The surface this nanobody covers is a helix and the neighbouring strands of a DUF1330 domain-containing protein from Hyphomicrobiales. The helix presents small residues beside a leucine and a pair of glutamates, while the strands and an adjoining loop offer hydrophobic and basic side chains.

Target sequence: MPALVIAEVRPRAAEKLGEYSAAAASTIAAFGGEFVHRGKFVEALSGSTTGHGLGIIRFPDLQAAKDWFMSPEYQAIAPLREEAADMSFRLYEVAG

Starting nanobody: EVKLVESGGGLVQPGGSLRLSCAASGGKFRAADYGWYRQTPGKQRDLVADIDVFGLTDYGDSVKGRFTISRDNTKNTVYLQMNSLKPEDTAVYYCARGRGYGFYFDPDELDYWGQGTQVTVSS

Backbone model:
């Protein structure tokens, strides 16, 4: 069953976010992940939210997504991620 | 300093094809988003297509299904393949570089522009 990682991103430093994104792309690809959508926050239709950019990454399964996130390669860029943006990740399993 | 040089424009018949290239130098090519814009005299530059650091693409409504943007990170080049060209596609086409957010391409955040290449579609 495929997995989705939902990233919500509030940029803090634009050039560092570009550097992070380029480095992160290689780590995502190494575990079979790919970005399938990106979005800009427009408004909340209901409920409250801080309003963040949206990234949706598909992985072959839950284990691939977890292995990616915990990988030494991805974790090595976590300090750059923290400088670049406020970022949160949520993991979902979806029907194939 | 980042420089963008477009090429591949020209005269083509309706229904024909062209491939535009945008050679980028300076800066970190892989860390940025890129886009193609077009402009006719007296009008604003309109988005044609963009591509982000992850390779995710988006297109203007009038070119969807006919145009394809791509990037080659080993050649520091962005391409626009234009198929099924129409007279309405006649314009100067500009390559632009934005910040590599990994998120929605924002024209207010474009850092650099090329000088443009003319595409003319006429019988």
């Amino acid at each position: 069953m495929p997995a989705l990682v939902i990233a919500e991103v509030r940029p803090r430093a634009a050039e560092k976010l570009g550097e992070y994104s380029a480095a992160a792309a290689s780590t995502i690809a190494a575990f079979g992940g790919e970005f399938v959508h990106r979005g800009k926050f427009v408004e909340a239709l209901s409920g409250s939210t801080t309003g963040h950019g949206l990234g949706i990454i598909r992985f072959p399964d839950l284990q691939a997504a977890k292995d990616w996130f915990m990988s030494p390669e991805y974790q090595a860029i976590a300090p750059l991620r923290e400088e670049a943006a406020d970022m949160s990740f949520r993991l979902y399993e979806v029907a194939g | 300093e980042v420089k963008l040089v477009e090429s591949g424009g020209g005269l083509v018949q309706p229904g024909g094809s062209l491939r535009l290239s945008c050679a980028a130098s300076g800066g970190k090519f892989r860390a940025a988003d890129y886009g193609w814009y077009r402009q006719t005299p007296g009008k604003q530059r309109d988005l044609v297509a963009d591509i982000d650091v992850f390779g995710l693409t988006d297109y203007g409504d009038s070119v969807k299904g006919r145009f394809t943007i791509s990037r080659d990170n080993t050649k520091n080049t962005v391409y626009l393949q234009m198929n099924s060209l129409k007279p309405e596609d006649t314009a100067v086409y500009y390559c632009a570089r934005g910040r590599g957010y990994g998120f929605y391409f924002d024209p207010d955040e474009l850092d650099y522009w090329g000088q443009g290449t003319q595409v003319t579609v006429s019988s």

All structures and binding outcomes here come from computation, and none is measured. Numbering runs sequentially along each chain and follows no antibody scheme.

At the start, the binder's Ala31, Val53 and Tyr101 lie against the helix, Phe54 spans helix and strand, and Leu56 and Phe103 rest on the strands. Salt bridges join binder Lys28 to target Glu19, binder Asp33 and Asp52 to target Arg38, and binder Asp106 to target Lys40. Every mutation is in the binder, and each design is built on and compared with the running best.

Ala31Leu + Leu56Glu + Gly102Tyr is predicted to impair binding. Beforehand, Ala31 meets target Gly18, Leu56 covers target His37 and Arg38, and Gly102 grazes target Ser21 and Arg38. The variant has no reliable placement on the target. Trading a hydrophobic contact for a charge at 56 or crowding a ring into 102 could be responsible, but the effects cannot be separated.

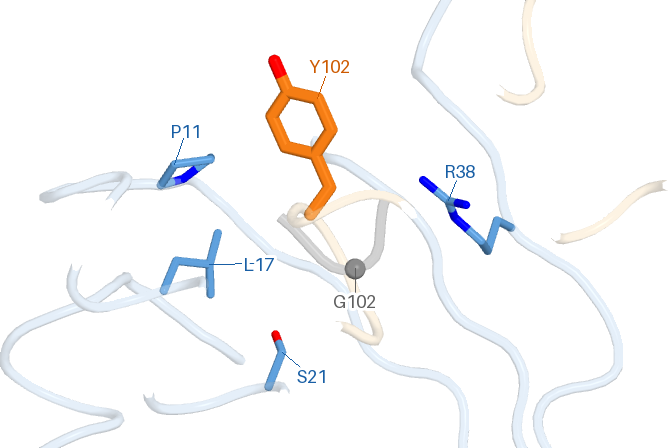
Gly102Tyr is shown with target Pro11, Leu17, Ser21 and Arg38, with the old residue in gray, the new in orange and the target's in blue. Here and below, any dashes link polar atoms that lie close in one sampled model; some don't hold up in repeat predictions, and the text doesn't count them.

With Phe54Leu, the modelled interaction gets weaker. The CDR2 phenylalanine lies between target Ser21 and Ala25 on the helix and Phe35 on a strand, whereas the leucine design yields no dependable pose. Hydrophobic character alone seems insufficient here.

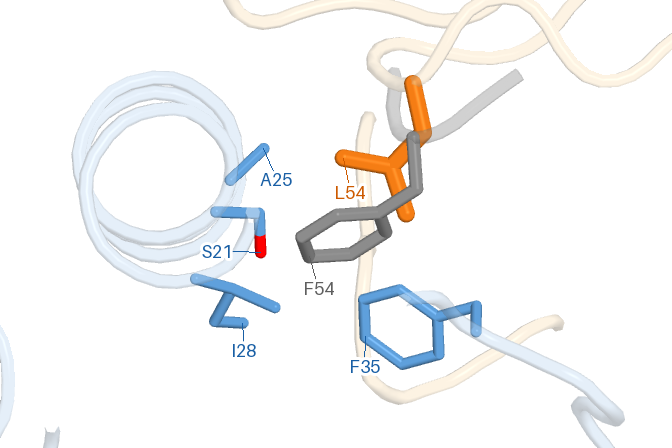
Phe54Leu is shown with target Ser21, Ala25, Ile28 and Phe35.

Phe54Val is predicted to be tolerated, and the running best stays. Valine keeps the contacts with target Ser21, Ala25 and Phe35 and adds Arg38, while binder Arg99 leaves target Ala14. An aromatic ring is apparently dispensable, though the contacts do not explain why valine serves where leucine does not.

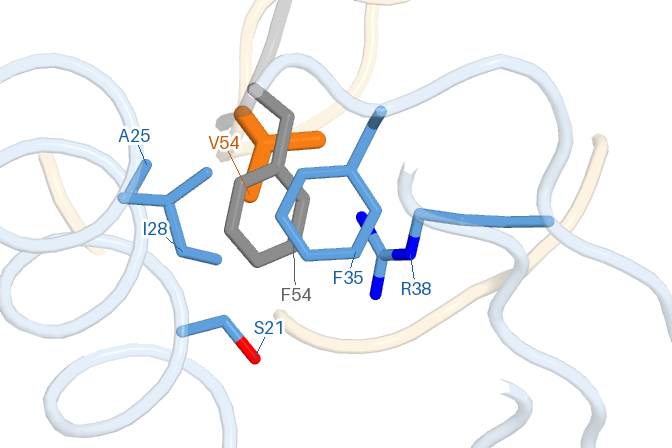
Phe54Val appears among target Ser21, Ala25, Ile28, Phe35 and Arg38.

Asp33Glu + Gly55Arg + Gly98Ser leaves predicted binding about the same and is not carried forward. In CDR1, glutamate preserves the aspartate's salt bridge to target Arg38, plausibly because the flexible arginine accommodates either length of acid. Binder positions 55 and 98 make no consistent contact with the target before or after.

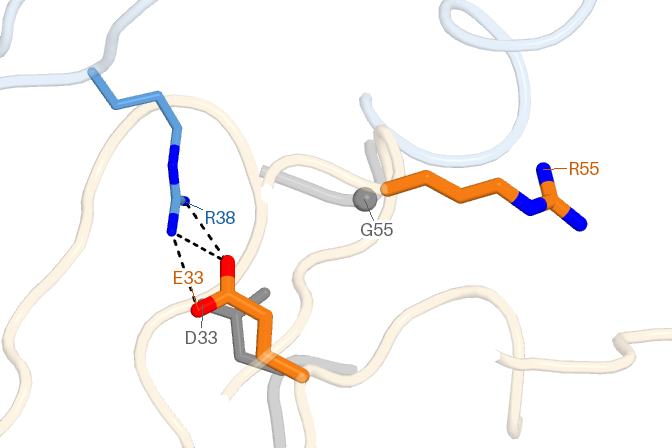
Asp33Glu and Gly55Arg are shown with target Arg38.

The Gly102Ile design is less likely to bind, by the model. This CDR3 glycine only brushes target Ser21 and Arg38, and with isoleucine the complex cannot be modelled with confidence. The loop may need glycine's backbone freedom or lack room for a large side chain, and either reading fits the earlier design containing Gly102Tyr.

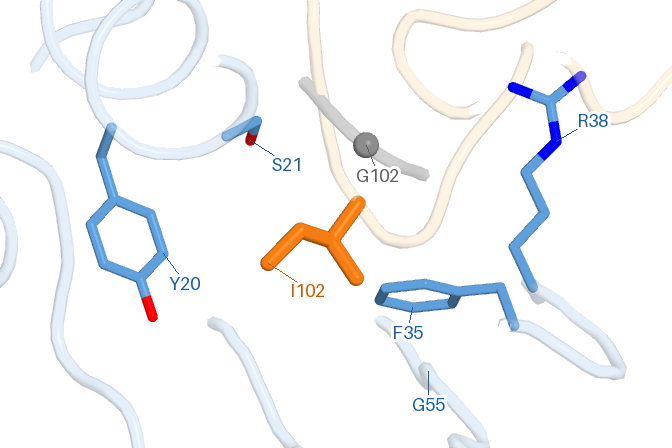
Gly102Ile is drawn with target Tyr20, Ser21, Phe35, Arg38 and Gly55.

Phe103Trp is about level with the running best by the score and is not kept. In CDR3, phenylalanine contacts target Val9 and Gly53, and its backbone hydrogen-bonds to Arg38. Tryptophan spreads across target Ala7, Val9, Phe35, Leu54 and Gly55 and bonds to the Leu54 backbone instead, while binder Ala31 picks up target Glu19. This hydrophobic patch seems to accept a larger ring without rewarding it.

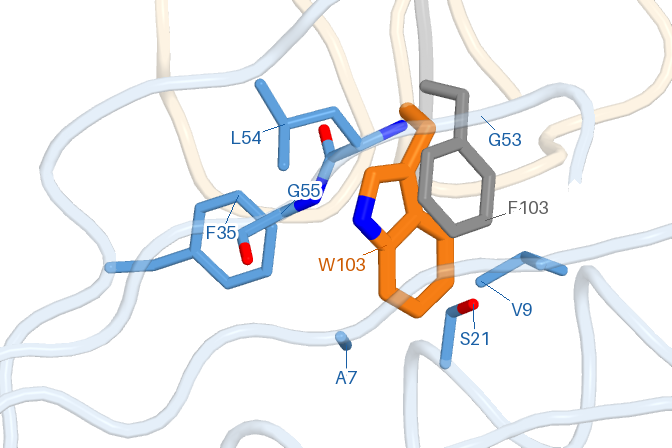
Phe103Trp is shown with target Ala7, Val9, Ser21, Phe35, Gly53, Leu54 and Gly55.

Val53Tyr is predicted to be damaging. The CDR2 valine sits against Ser21 on the target helix, and no trustworthy pose emerges for tyrosine. A long aromatic side chain may simply not fit so close to the helix.

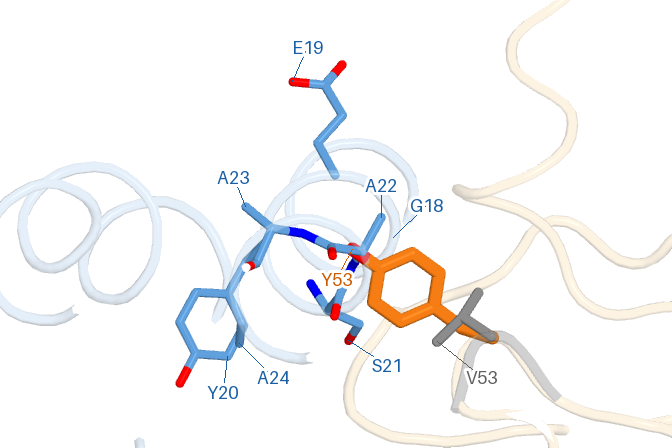
Val53Tyr, laid onto the earlier design's pose, is shown with target Gly18 through Ala24.

Val53Thr also weakens the modelled interaction. Threonine has nearly the shape of valine but puts a hydroxyl in place of a methyl near target Ser21. The variant's placement is uncertain, so the cost of burying that polar group is only a possible cause. Together, the mutations at 53 suggest a preference for a compact, nonpolar residue.

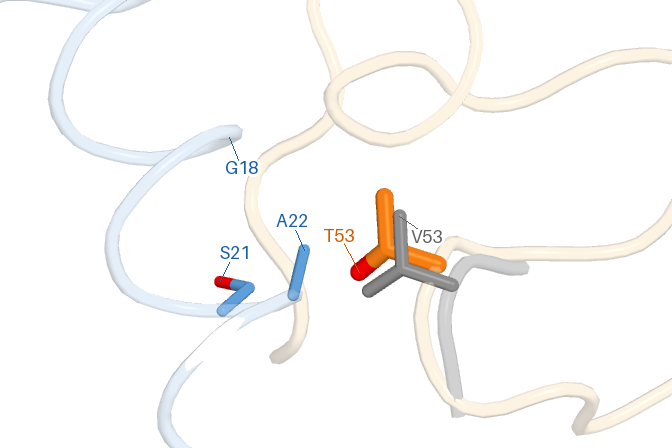
Val53Thr appears beside target Gly18, Ser21 and Ala22.

Arg30Val + Leu56Tyr + Tyr104Gln is inferior by the score. In the running best, Arg30 skims target Ala22 and Ser26, Leu56 lies over target His37 and Arg38, and Tyr104 leans on target Lys40. The new contacts are too uncertain to read. Disturbed packing along the strand and loop is plausible, though no single mutation can be blamed.

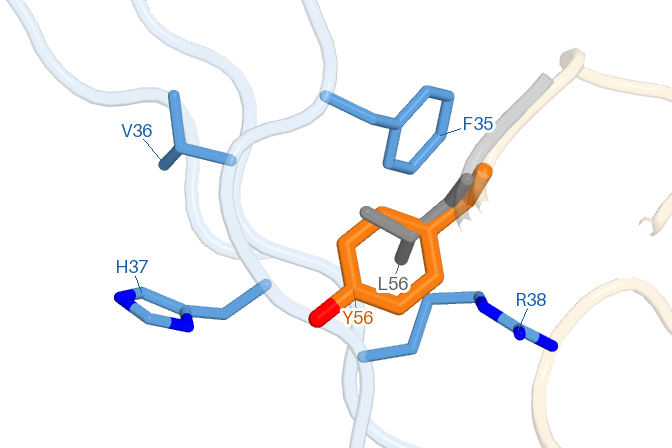
Leu56Tyr is shown with target Phe35, Val36, His37 and Arg38.

Asp33Ser + Phe54Leu + Gly100Leu is predicted to impair binding. It removes the acid paired with target Arg38, replaces the ring beside target Phe35, and enlarges a glycine whose backbone hydrogen-bonds to that of target Gly18. No convincing pose results. Phe54Leu is unfavorable by itself, so little can be concluded about the other mutations.

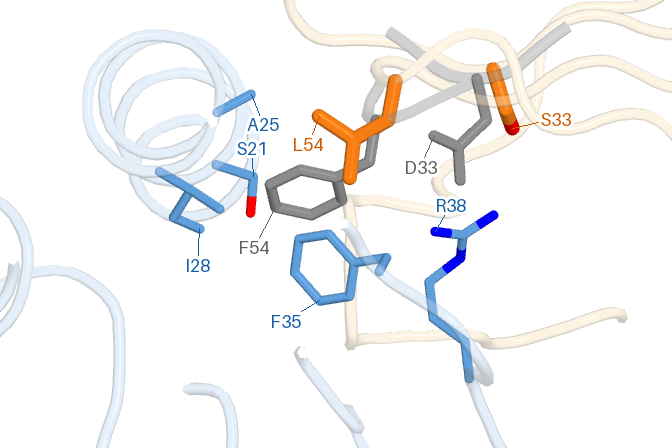
Phe54Leu and Asp33Ser are drawn with target Ser21, Ala25, Ile28, Phe35 and Arg38.

With Asp52Asn, the modelled interaction gets much stronger, and this design replaces the start as the running best. The CDR2 aspartate presses against target Arg38 in a salt bridge, whereas asparagine only grazes Arg38 and Phe35. Binder Val53 gains target Ala22, but the Asp33 salt bridge, the Arg99 contact with target Ala14 and the Gly100 backbone hydrogen bond all disappear.

These contacts do not account for so large a gain. One possibility is that binder Asp33, Asp50 and Asp52 concentrate more negative charge than the target arginine can offset, making a neutral amide of similar size easier to bury.

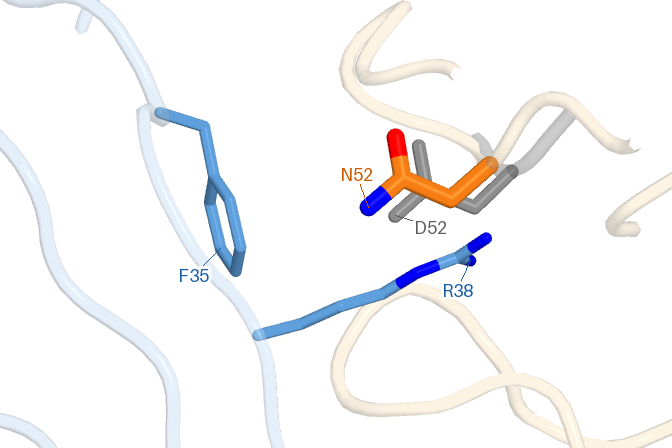
Asp52Asn is shown with target Phe35 and Arg38.

Tyr101Ile + Phe105Leu + Asp106Tyr, all in CDR3, makes the nanobody less likely to bind, by the model. Tyr101 covers target Ala14, Leu17 and Gly18 and hydrogen-bonds through its backbone to Ser21, while isoleucine retains only Leu17. Position 105 stays in marginal contact with target Arg38, Tyr106 settles against target Lys40 more closely than the aspartate, and binder Phe54 loses target Ile28. Reduced coverage of the helix is a reasonable explanation, although it is not isolated.

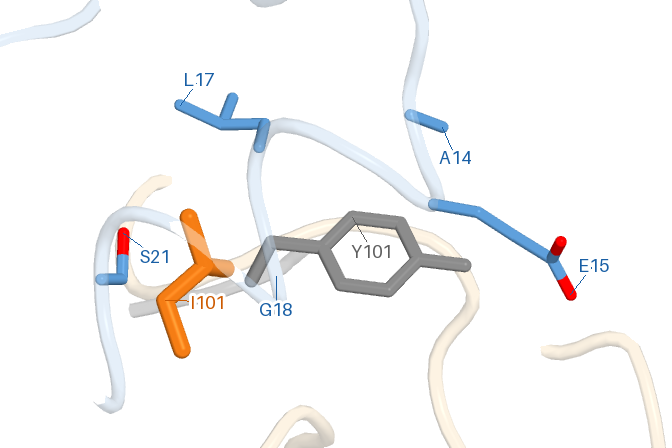
Tyr101Ile appears with target Ala14, Glu15, Leu17, Gly18 and Ser21.

Asp106Glu is predicted to be neutral and is not retained. Either acid makes only glancing contact with target Lys40, so the extra methylene appears to offer nothing.

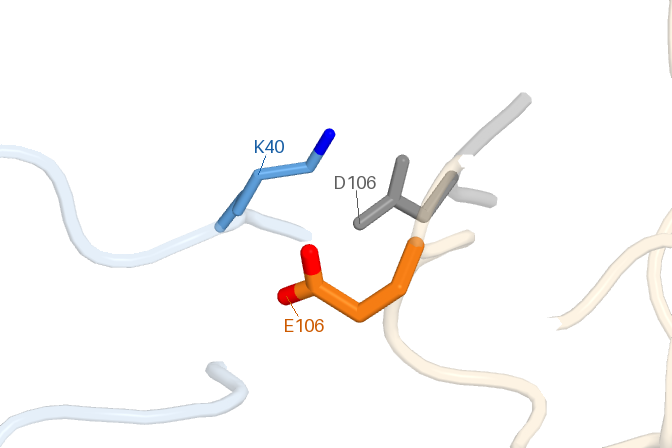
Asp106Glu is shown beside target Lys40.

Arg30Asn + Ala31Ile + Ala32Tyr is predicted to improve binding, and these CDR1 mutations join Asp52Asn in the running best. Where alanine meets only target Gly18, Ile31 also reaches Glu15 and Glu19. Tyr32 makes a light new contact with target Glu15, and position 30 still just brushes target Ala22. A glycine leaves a hollow on a helix face, which isoleucine may fill while lying along the glutamates' carbon chains, but the credit belongs to the set.

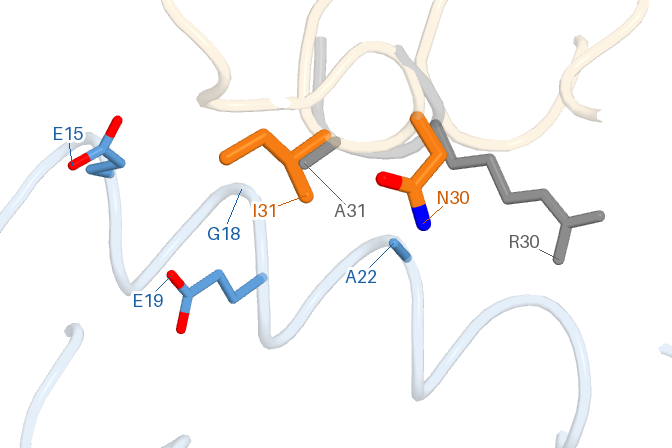
Ala31Ile and Arg30Asn are drawn with target Glu15, Gly18, Glu19 and Ala22.

Phe105Tyr is superior by the score and is carried forward. Phenylalanine lies against target Arg38 in the preceding running best, while tyrosine rests on target Pro11, Ala14 and Leu17. Binder Asn30, Tyr101 and Tyr104 gain packing against target Ala22, Glu15 and Arg38, respectively. A backbone hydrogen bond from binder Phe103 to target Gly39 is lost, as is the Asp106 salt bridge to target Lys40, which the preceding design makes. The hydroxyl may favor a ring position that covers the nonpolar patch at the start of the helix.

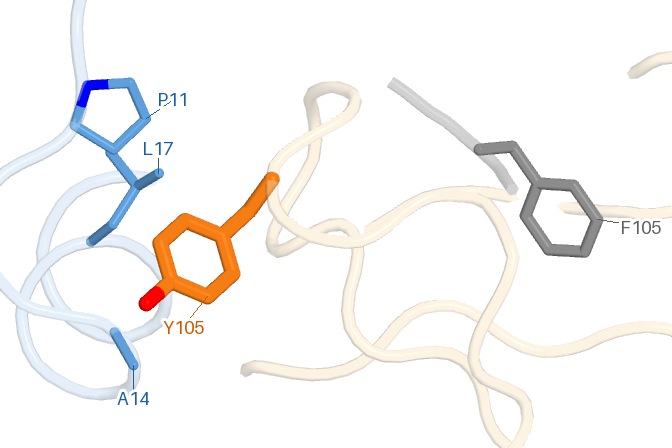
Phe105Tyr is shown with target Pro11, Ala14 and Leu17, with the old binder laid onto the new pose.

Asn52His is predicted to be severely damaging, so asparagine stays. Histidine turns light contact with target Phe35 and Arg38 into close packing and hydrogen-bonds to Arg38. Binder Gly100 regains its backbone bond, and Tyr101 and Phe103 reach target Pro11 and Ala7, respectively. However, binder Asn30 loses target Ala22, and Tyr101 loses target Glu15 and Gly18. The larger ring may disturb how the binder sits on the helix, outweighing the added contacts.

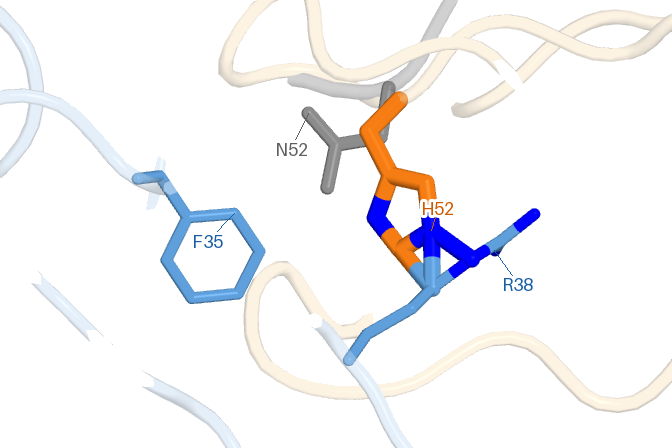
Asn52His appears with target Phe35 and Arg38.

With Asp33Leu + Tyr101Trp + Phe103Arg, the modelled interaction gets far weaker, and the running best stands. Leu33 cannot form the salt bridge to target Arg38, which Asp33 has by now regained. Trp101 gives up most of the helix contacts and lies on target Val9, Leu17 and Phe35, the patch previously held by Phe103, while Arg103 merely skims target Arg38. The binder shifts, with Asn30 leaving target Ala22, Tyr104 leaving target Gly39 and Lys40, and Arg99 meeting target Ala14. A charged residue at a hydrophobic site and a lost ion pair could both contribute.

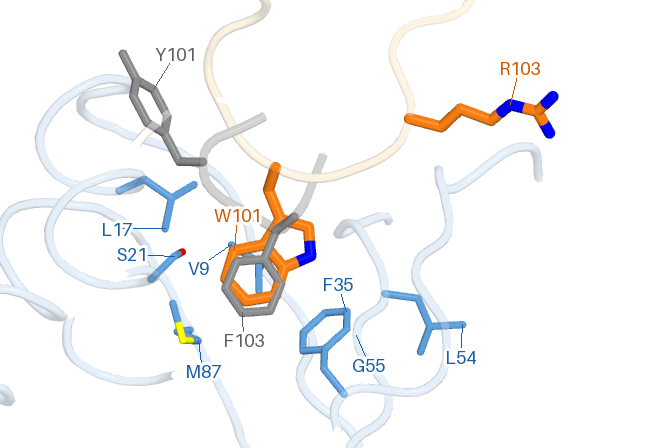
Tyr101Trp and Phe103Arg are shown with target Val9, Leu17, Ser21, Phe35, Leu54, Gly55 and Met87, with the old binder laid onto the new pose.

The best design overall carries Arg30Asn + Ala31Ile + Ala32Tyr + Asp52Asn + Phe105Tyr. By the model, it is far more likely to bind than the start, and its interface is predicted with confidence.

Final nanobody: EVKLVESGGGLVQPGGSLRLSCAASGGKFNIYDYGWYRQTPGKQRDLVADINVFGLTDYGDSVKGRFTISRDNTKNTVYLQMNSLKPEDTAVYYCARGRGYGFYYDPDELDYWGQGTQVTVSS

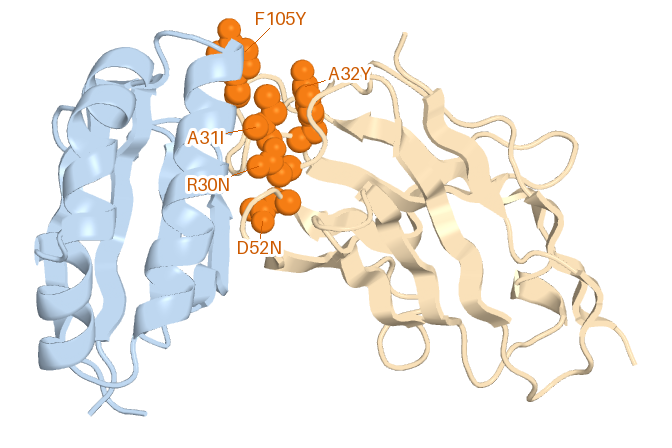
The whole final complex is shown with the target in pale blue, the binder in pale orange and the side chains that differ from the start as orange spheres.

Against this target, the predictions favor close nonpolar packing on both helix and strands. On the helix, that means binder Ile31 over target Gly18, accompanied by Asn30 and Tyr32, a compact Val53, and tyrosines at 101 and 105 around target Ala14 and Leu17. Toward the strands, it means phenylalanine or valine at binder position 54, leucine at 56, phenylalanine or tryptophan at 103, and tyrosine at 104. Charge pairing comes from binder Lys28 with target Glu19 and from binder Asp33 and Asp50 with target Arg38, while position 52 fares best with small, neutral asparagine.

The predictions disfavor aspartate or histidine at binder position 52, tyrosine or threonine at 53, leucine at 54, and bulk in place of Gly102. With less certainty, because the mutations come in groups, they also argue against replacing Leu56 or Tyr101 and against placing a charge at 103.